# Substitutions in a nanobody designed against a RelE/ParE family toxin

The target is a bacterial type II toxin-antitoxin system toxin of the RelE/ParE family.

Target sequence: MSLPVRTTRESDEQIRQIDDWWRTNRPTAPDLFLHELTTAFEIIGDAPYIGRAYRRSPIPATRRFLLAACRYHVYYVPQTSDVIVLAVWHARRGAGPPLRVS

Starting nanobody, numbered sequentially rather than by an antibody scheme: EVQLVESGGGVVQPGGSLRLSCAASGSIRSITAMAWYRQAPGKQRELVALITKPGATISADSVKGRFTISRVNAKDTVYLQMNSLRPEDTALYYCYMFSRDRKGRNAYWGQGTLVTVSS

This is the structural model for those sequences.
């Protein structure tokens, strides 16, 4: 019994930009980002609370899941009937993703 | 070795529709994602749409509301319904499938099908 995983316009564009960058700049492992991302979506759908609470978010209940090899975080919110992915952001970017309350 | 075969490309007028399809030449175990990429002349290949095993779909902002990715359950087949086509959609469209097995990554690419949108 897993929840469907949905993305936002913003996280879609972040995912596309990272995939393009990774394929261009890491040609020896061009699929690594997409592999880790799609695996993470399965995990988050199956266990929505597995990620760490991300308290710096202005959006309540935001959680963060690490893509260990490519070093991106998936930022998401578990809801009653689904999981919403808000952002995908490199772990070494100090400011964090631009998460906003409506 | 498994190959992906695209079909459905062609020449169409602006505002028209095409449906791309892609099938594997054999069975691919444990497909976790299917996608369409495109490459216009002089540009880099870009992700157009992706569908994942738990049902998430991802698409380029430029195609939202016009293109729909879908898959047939229990088959190694992915579709891209392309409506309201524009000249900027002209590109070579590539099918992509990713599977996970115990020995590593298995990424599969088609050879591409050409879509030309012109009057």
């Amino acid at each position: 019994m897993s929840l469907p995983v949905r993305t936002t316009r913003e996280s879609d564009e972040q995912i596309r930009q990272i995939d393009d960058w990774w394929r261009t700049n890491r040609p020896t492992a061009p699929d690594l980002f997409l592999h880790e991302l799609t695996t993470a979506f399965e995990i988050i759908g199956d266990a929505p609370y597995i990620g760490r609470a991300y308290r710096r978010s202005p959006i309540p209940a935001t959680r963060r899941f690490l893509l260990a090899a490519c070093r991106y975080h998936v930022y998401y919110v578990p809801q009653t009937s689904d999981v919403i992915v808000l952002a995908v952001w490199h772990a070494r970017r100090g400011a964090g993703p631009p998460l906003r309350v409506s | 070795e498994v190959q992906l075969v695209e079909s459905g490309g062609g020449v169409v007028q602006p505002g028209g529709s095409l449906r791309l399809s892609c099938a594997a030449s054999g069975s691919i175990r444990s497909i976790t994602a299917m996608a369409w990429y495109r490459q216009a002349p002089g540009k880099q290949r870009e992700l157009v749409a992706l569908i994942t095993k738990p049902g998430a779909t991802i698409s380029a902002d430029s195609v939202k509301g016009r293109f729909t990715i879908s898959r047939v359950n229990a088959k190694d087949t992915v579709y891209l319904q392309m409506n309201s086509l524009r000249p900027e959609d002209t590109a070579l469209y590539y099918c992509y499938m990713f599977s996970r097995d115990r020995k590593g990554r298995n990424a599969y690419w088609g050879q591409g099908t050409l879509v030309t949108v012109s009057s």

All structures and binding effects here are computed predictions that only experiments could confirm.

## 1. Ile58→His/Tyr96→Trp

In the binder's CDR2, Ile58 rests against target Asp12 and Ile15. In CDR3, Tyr96 hydrogen-bonds to target Arg23 and Asp31 and touches Leu34.

Ile58→His/Tyr96→Trp is predicted to render the binder far less potent at binding the target, so the starting design remains the current lead. The mutant cannot be placed reliably on the target. Histidine may be too polar for its site, or tryptophan too bulky, but their effects cannot be separated.

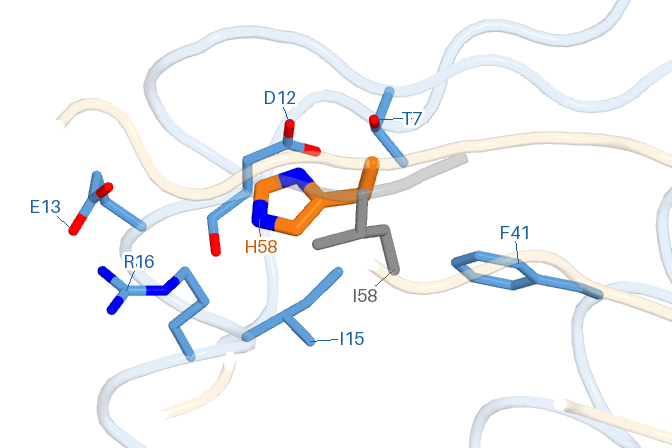
Ile58→His, overlaid on the earlier pose, with the old side chain gray, the new one orange and target residues including Asp12 and Ile15 blue. Each close-up shows one of several predicted models, with close polar atoms joined by dashes; the text follows the consensus of the predictions, so the two can differ.

## 2. Thr32→Trp/Lys53→Asp

Binder Thr32, in CDR1, only grazes target Thr38 and Glu42, while Lys53 in CDR2 forms a salt bridge with that glutamate.

Introduced into the current lead, Thr32→Trp/Lys53→Asp produces a large loss in predicted binding and is dropped. No dependable model of the complex emerges. Aspartate would plausibly repel target Glu42, although crowding by tryptophan could also be responsible.

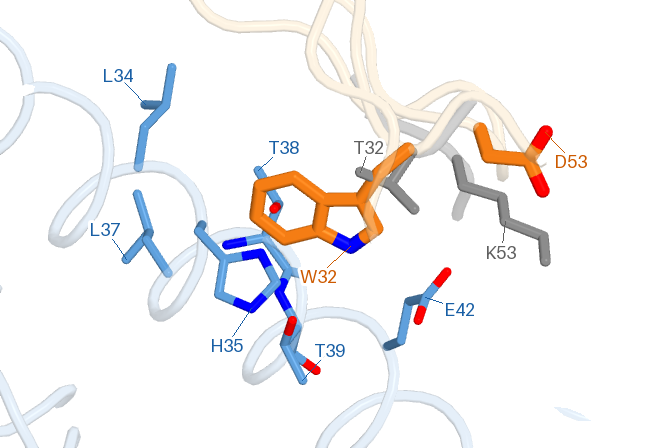
Thr32→Trp/Lys53→Asp, overlaid on the earlier pose near target Thr38, Thr39 and Glu42.

## 3. Thr57→Ile/Ala107→Ser

Binder Thr57, in CDR2, hydrogen-bonds through its backbone to target Thr7. Ala107, in CDR3, just reaches target Asp31.

Thr57→Ile/Ala107→Ser is expected to strengthen the complex, and this mutant becomes the current lead. Ile57 keeps the backbone bond, and the Ser107 hydroxyl adds a hydrogen bond to target Asp31. That bond may help in this setting, but so might isoleucine's preference for an extended backbone.

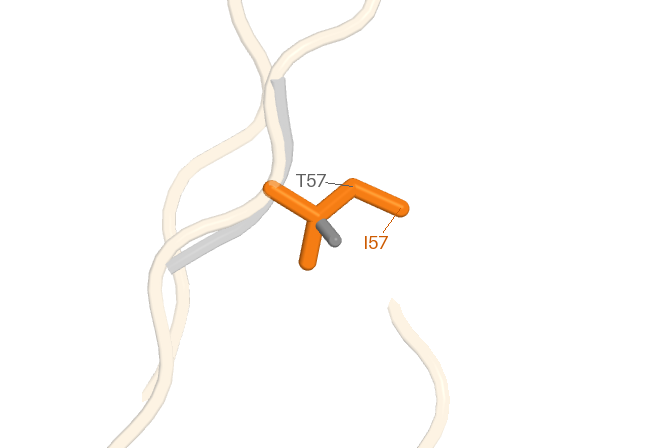
Thr57→Ile, with no target residue near enough to be drawn.

## 4. Ala56→Tyr/Arg105→Asn

Binder Ala56, in CDR2, sits against target Val5 and Phe41, and Arg105, in CDR3, lies against target His35.

Predicted binding deteriorates after Ala56→Tyr/Arg105→Asn, so neither is kept. Asn105 still meets target His35. Tyr56 retains alanine's partners, reaches target Pro4 and hydrogen-bonds to the backbone of target Leu3. However, other contacts vanish, including the bond from binder Ile57 to target Thr7. The large ring may gain its contacts by displacing its neighbours.

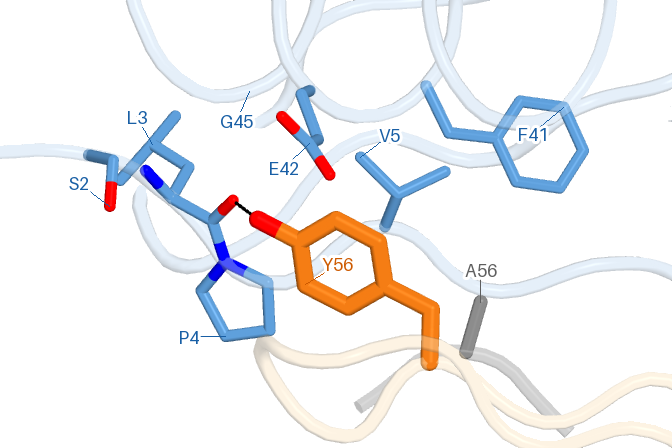
Ala56→Tyr beside target Leu3, Pro4, Val5 and Phe41.

## 5. Thr32→Lys/Thr52→Met

Both binder threonines make only marginal contact: Thr32 with target Thr38 and Glu42, and Thr52, in CDR2, with target Thr38 and Phe41.

In this model, Thr32→Lys/Thr52→Met appears to leave the binder better at binding the target, and both enter the current lead. Lys32 forms a salt bridge with target Glu42, while Met52 settles against target Leu37, Thr38 and Phe41. The longer side chains probably span gaps that threonine cannot, though their individual shares are unknown.

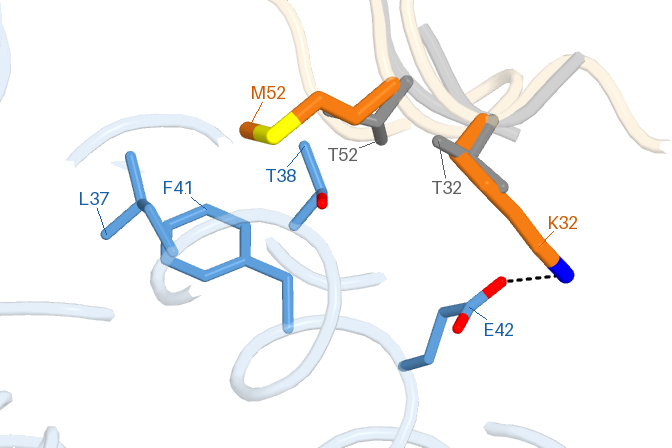
Thr32→Lys/Thr52→Met with target Leu37, Thr38, Phe41 and Glu42.

## 6. Ile28→Leu/Ala33→Gly

In the binder's CDR1, Ile28 has no lasting contact with the target, and Ala33 now only brushes target Thr38.

The model says Ile28→Leu/Ala33→Gly leaves the interface about as strong, and the current lead stands. Neither new residue engages the target, and contacts elsewhere are both gained and lost. These side chains seem to contribute little.

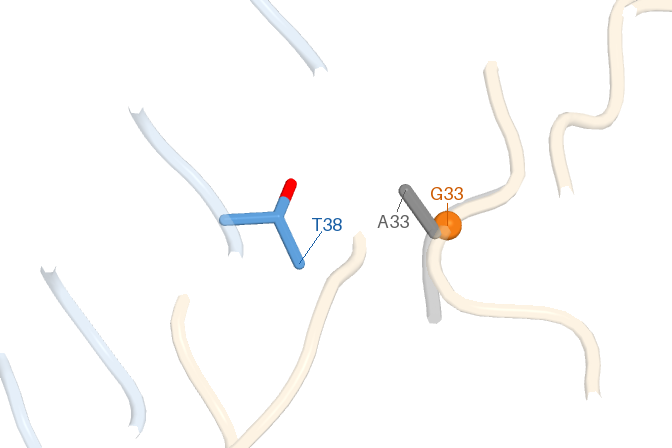
Ala33→Gly near target Thr38.

## 7. Ile58→Leu/Arg105→Gln

Binder Ile58 now touches target Thr7, Asp12 and Ile15, and binder Arg105 still leans on target His35.

Ile58→Leu/Arg105→Gln is predicted to render the binder neither more nor less potent, and is not adopted. Leu58 stays against target Asp12 and Ile15, suggesting that a similar aliphatic group can serve here. Gln105 adds a hydrogen bond to target His35, while binder Ser59 loses its backbone bond to target Asp12.

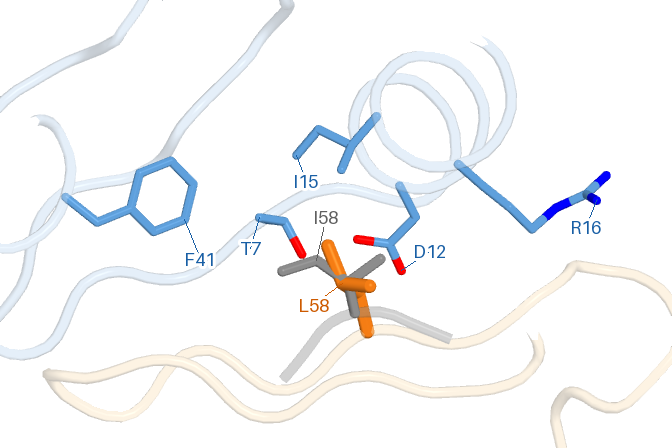
Ile58→Leu among target Thr7, Asp12, Ile15 and Arg16.

## 8. Pro54→Ile/Phe98→Met/Arg105→Ile

In the current lead, CDR2 Pro54 makes no persistent contact. The CDR3 residues Phe98 and Arg105 both touch target His35.

Introduced together, Pro54→Ile/Phe98→Met/Arg105→Ile produce a gain in predicted binding, making this mutant the current lead. Ile54 meets target Val5, Phe41 and Glu42; Met98 lies along target Leu34, His35 and Thr38; and Ile105 keeps the contact with target His35. Broader nonpolar packing is a likely reason, but no single substitution can claim the gain.

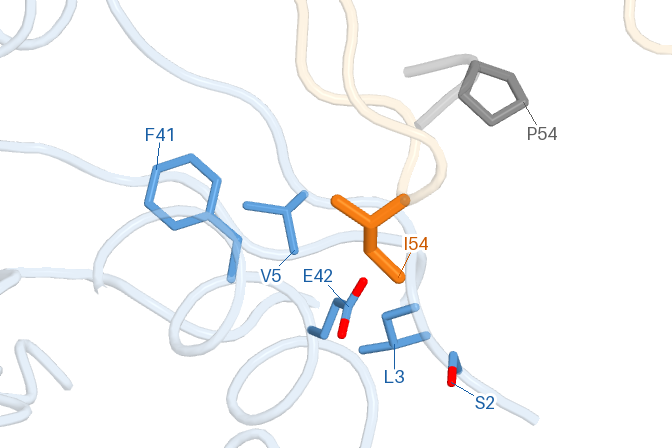
Pro54→Ile near target Val5, Phe41 and Glu42, with the old binder overlaid on the new pose.

## 9. Ile57→Pro/Met98→Ser

Binder Ile57 supplies the backbone bond to target Thr7, and binder Met98 covers target Leu34, His35 and Thr38.

Ile57→Pro/Met98→Ser is expected to weaken the complex and is discarded. Neither new residue holds a contact, and binder Ser59 loses its bond to target Asp12. Proline lacks an amide hydrogen and may distort this stretch of backbone, while serine is probably too short to replace methionine's packing.

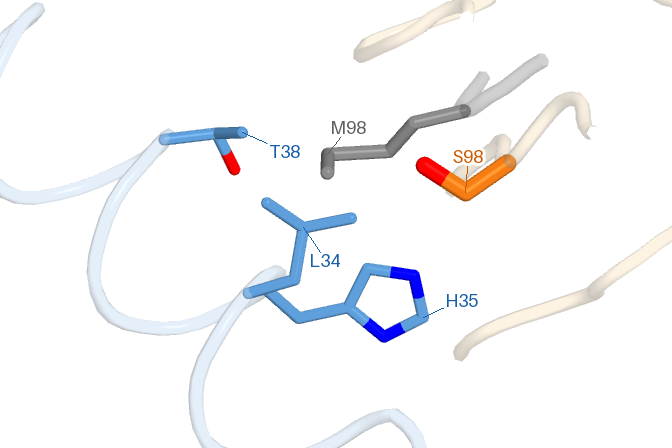
Met98→Ser facing target Leu34, His35 and Thr38.

## 10. Ile105→Pro/Ser107→Ala

Binder Ile105 touches target His35, and binder Ser107 now hydrogen-bonds to both target Asp31 and His35.

Computed binding remains comparable after Ile105→Pro/Ser107→Ala, and the current lead is retained. Pro105 loses contact, and Ala107 scarcely reaches target Asp31. New hydrogen bonds from binder Lys32 to target Thr39 and binder Tyr96 to target Arg23 may compensate, or the serine's bonds may simply be worth little.

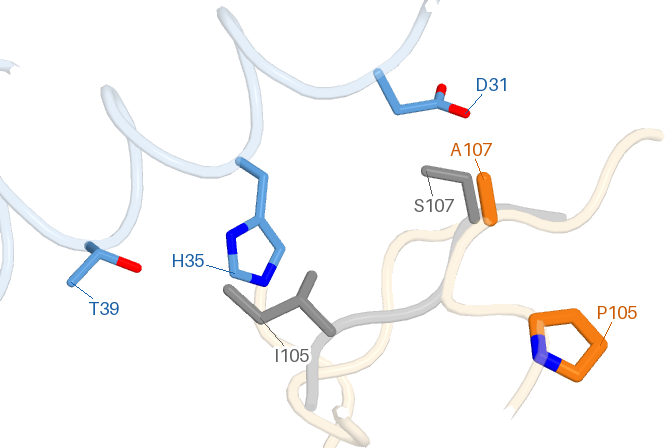
Ile105→Pro/Ser107→Ala with target Asp31, His35 and Thr39.

## 11. Ile54→Leu/Gly55→Lys

Binder Ile54 rests on target Val5, Phe41 and Glu42. Its CDR2 neighbour Gly55 has no stable partner.

In this model, Ile54→Leu/Gly55→Lys appears to leave the binder no better or worse at binding, so it is not carried forward. Leu54 only skims target Ser2 and Leu3, and Lys55 finds no lasting contact. The packing of Ile54 therefore looks dispensable.

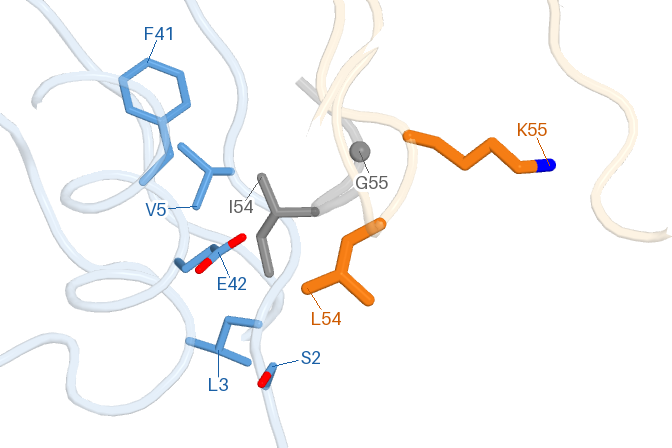
Ile54→Leu/Gly55→Lys near target Ser2, Leu3, Val5 and Phe41.

## 12. Lys32→Gln/Ile105→Val

Binder Lys32 touches target Thr38 and pairs with target Glu42, while binder Ile105 contacts target His35.

The model says Lys32→Gln/Ile105→Val leaves the strength of the interface intact, and the current lead stays. Val105 preserves its contact, but Gln32 gives up the salt bridge and hardly touches the target. The bridge thus seems optional, which hints, without proving, that Met52 matters more in mutant 5.

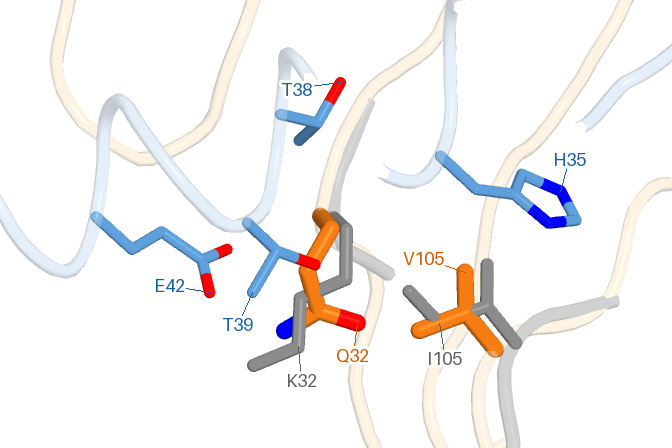
Lys32→Gln/Ile105→Val with target His35, Thr38 and Glu42.

## 13. Lys32→Leu/Ile58→Lys

Binder Lys32 engages target Thr38 and Glu42, and binder Ile58 nestles against target Asp12 and Ile15.

Lys32→Leu/Ile58→Lys is predicted to render the binder less potent and is rejected. The nanobody docks differently, with Lys58 against target His35 and Leu32 grazing target Leu34. Since mutant 12 tolerates the loss of Lys32, the likelier cause is a charge in the snug site of Ile58, although Leu32 may contribute.

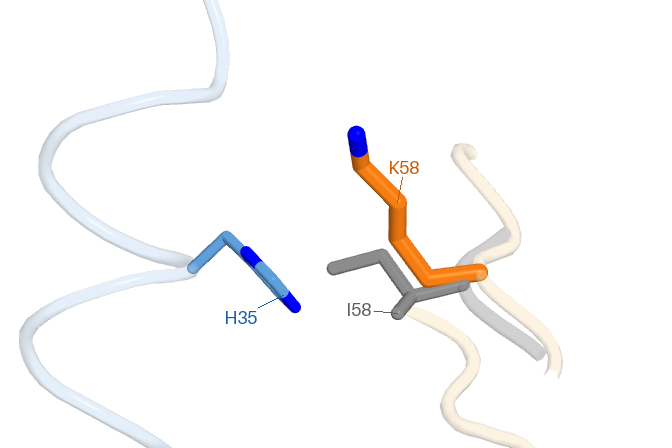
Ile58→Lys near target His35, with the old binder overlaid on the new pose.

## 14. Ile54→Lys/Ser59→Ala

In the binder's CDR2, Ile54 contacts target Val5, Phe41 and Glu42, and the Ser59 backbone bonds to target Asp12.

Introduced into the current lead, Ile54→Lys/Ser59→Ala produces no net change in predicted binding and is set aside. Lys54 exchanges packing for a salt bridge with target Asp46. Ala59 keeps the backbone bond, which needs no side-chain hydroxyl.

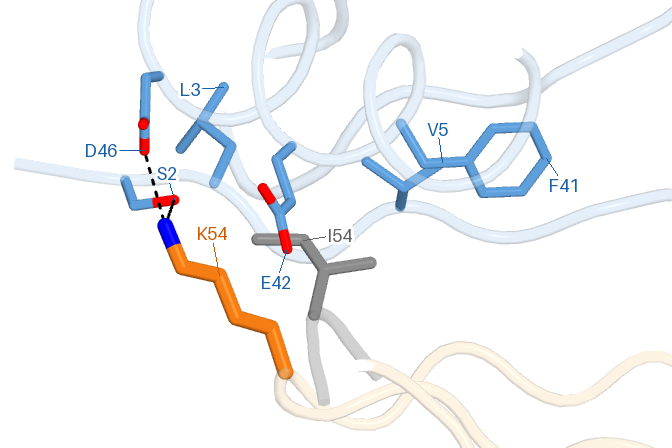
Ile54→Lys with target Val5, Phe41, Glu42 and Asp46.

## 15. Ile105→Phe/Ser107→Asp

Binder Ile105 lies beside target His35, and binder Ser107 bonds to target Asp31 and His35.

Ile105→Phe/Ser107→Asp is expected to leave the complex about as stable, so the current lead is unchanged. Phe105 still touches target His35. Asp107 hydrogen-bonds to that histidine but brings a negative charge close to target Asp31. The retained contacts may offset any repulsion.

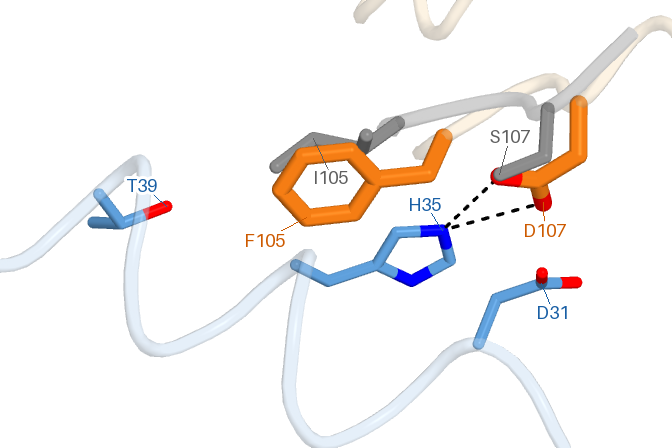
Ile105→Phe/Ser107→Asp beside target Asp31, His35 and Thr39.

## 16. Leu50→Val/Ser59→Leu

Binder Leu50, in CDR2, touches target Leu34, and binder Ser59 makes its backbone bond to target Asp12.

Modelled binding remains comparable after Leu50→Val/Ser59→Leu, and neither is kept. The shorter Val50 loses contact, while Leu59 preserves the backbone bond. In the framework, Glu46 loses its salt bridge to target Arg16, and the Leu47 backbone switches from target Arg16 to Asp20. The contacts do not explain why these losses cost so little.

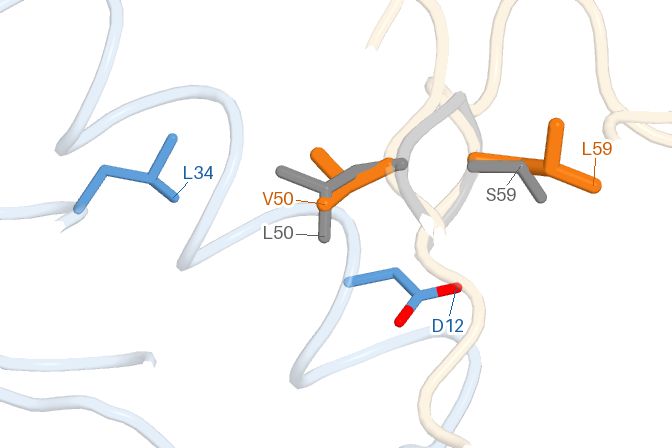
Leu50→Val/Ser59→Leu with target Asp12 and Leu34.

## 17. Ile105→Met/Ser107→Asn

Binder Ile105 and Ser107 share target His35, with the serine also bonding to target Asp31.

In this model, Ile105→Met/Ser107→Asn appears to leave binding no better or worse, and the current lead holds. Met105 keeps the histidine contact, and Asn107 bonds to both of serine's partners. Each replacement seems to do much the same job as its predecessor.

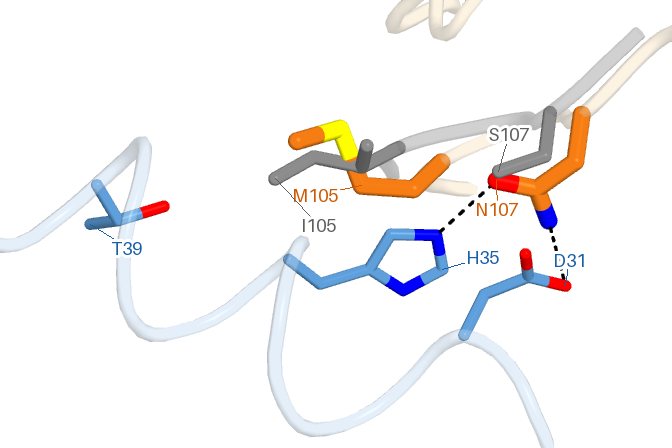
Ile105→Met/Ser107→Asn near target Asp31, His35 and Thr39.

## 18. Ile57→Trp/Met98→Trp

Binder Ile57 bonds through its backbone to target Thr7, and binder Met98 spans target Leu34, His35 and Thr38.

The model says Ile57→Trp/Met98→Trp leaves the interface similarly strong, and the pair is not adopted. Trp57 loses the bond and only brushes target Thr7 and Asp12, so that bond alone seems inessential. Trp98 retains target His35 and Thr38, suggesting that a large hydrophobic group supplies packing that serine cannot.

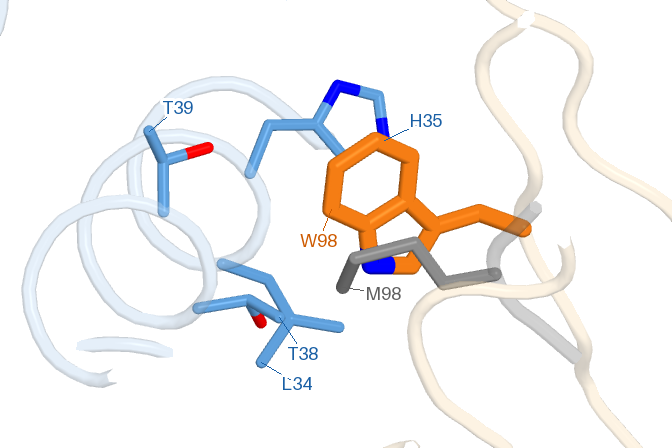
Met98→Trp facing target Leu34, His35, Thr38 and Thr39.

## What this target wants from a binder

The best design overall is mutant 8, which carries Thr32→Lys/Thr52→Met/Pro54→Ile/Thr57→Ile/Phe98→Met/Arg105→Ile/Ala107→Ser. It is predicted to bind far better than the starting nanobody, with a confidently modelled interface.

Final sequence: EVQLVESGGGVVQPGGSLRLSCAASGSIRSIKAMAWYRQAPGKQRELVALIMKIGAIISADSVKGRFTISRVNAKDTVYLQMNSLRPEDTALYYCYMMSRDRKGINSYWGQGTLVTVSS

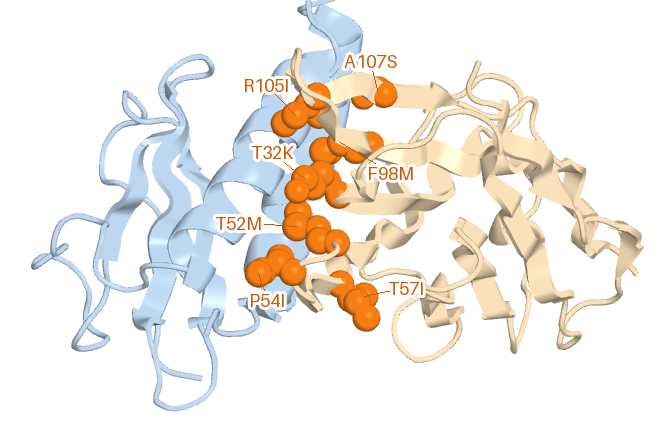
The final complex, with the target pale blue, the binder pale orange and side chains that differ from the start as orange spheres.

The predictions favor sizeable hydrophobic side chains along the target's helical surface at Leu34, His35, Thr38 and Phe41. Methionines at binder positions 52 and 98 cover this patch, and tryptophan is tolerated at 98. Against target Asp12 and Ile15, they favor isoleucine or leucine at binder position 58. Because every mutant combines substitutions, these assignments remain inferences.

Polar contacts complete the modelled interface. The binder backbone at 57 and 59 bonds to target Thr7 and Asp12. Framework Glu46, Asp61 and Lys64 pair with target Arg16, Arg9 and Asp12, respectively, and framework Tyr37 bonds to target Asp19 and Arg23, though none of these four is tested by substitution. Binder positions 54, 59, 105 and 107 accept varied side chains, and position 32 accepts glutamine as well as lysine.

The predictions argue against histidine or lysine at binder position 58, a bulky ring at 56, proline at 57 together with serine at 98, and aspartate at 53 together with tryptophan at 32. Tryptophan at 96 is also suspect. Added contacts appear most useful when they fill a gap without dislodging the rest of the interface.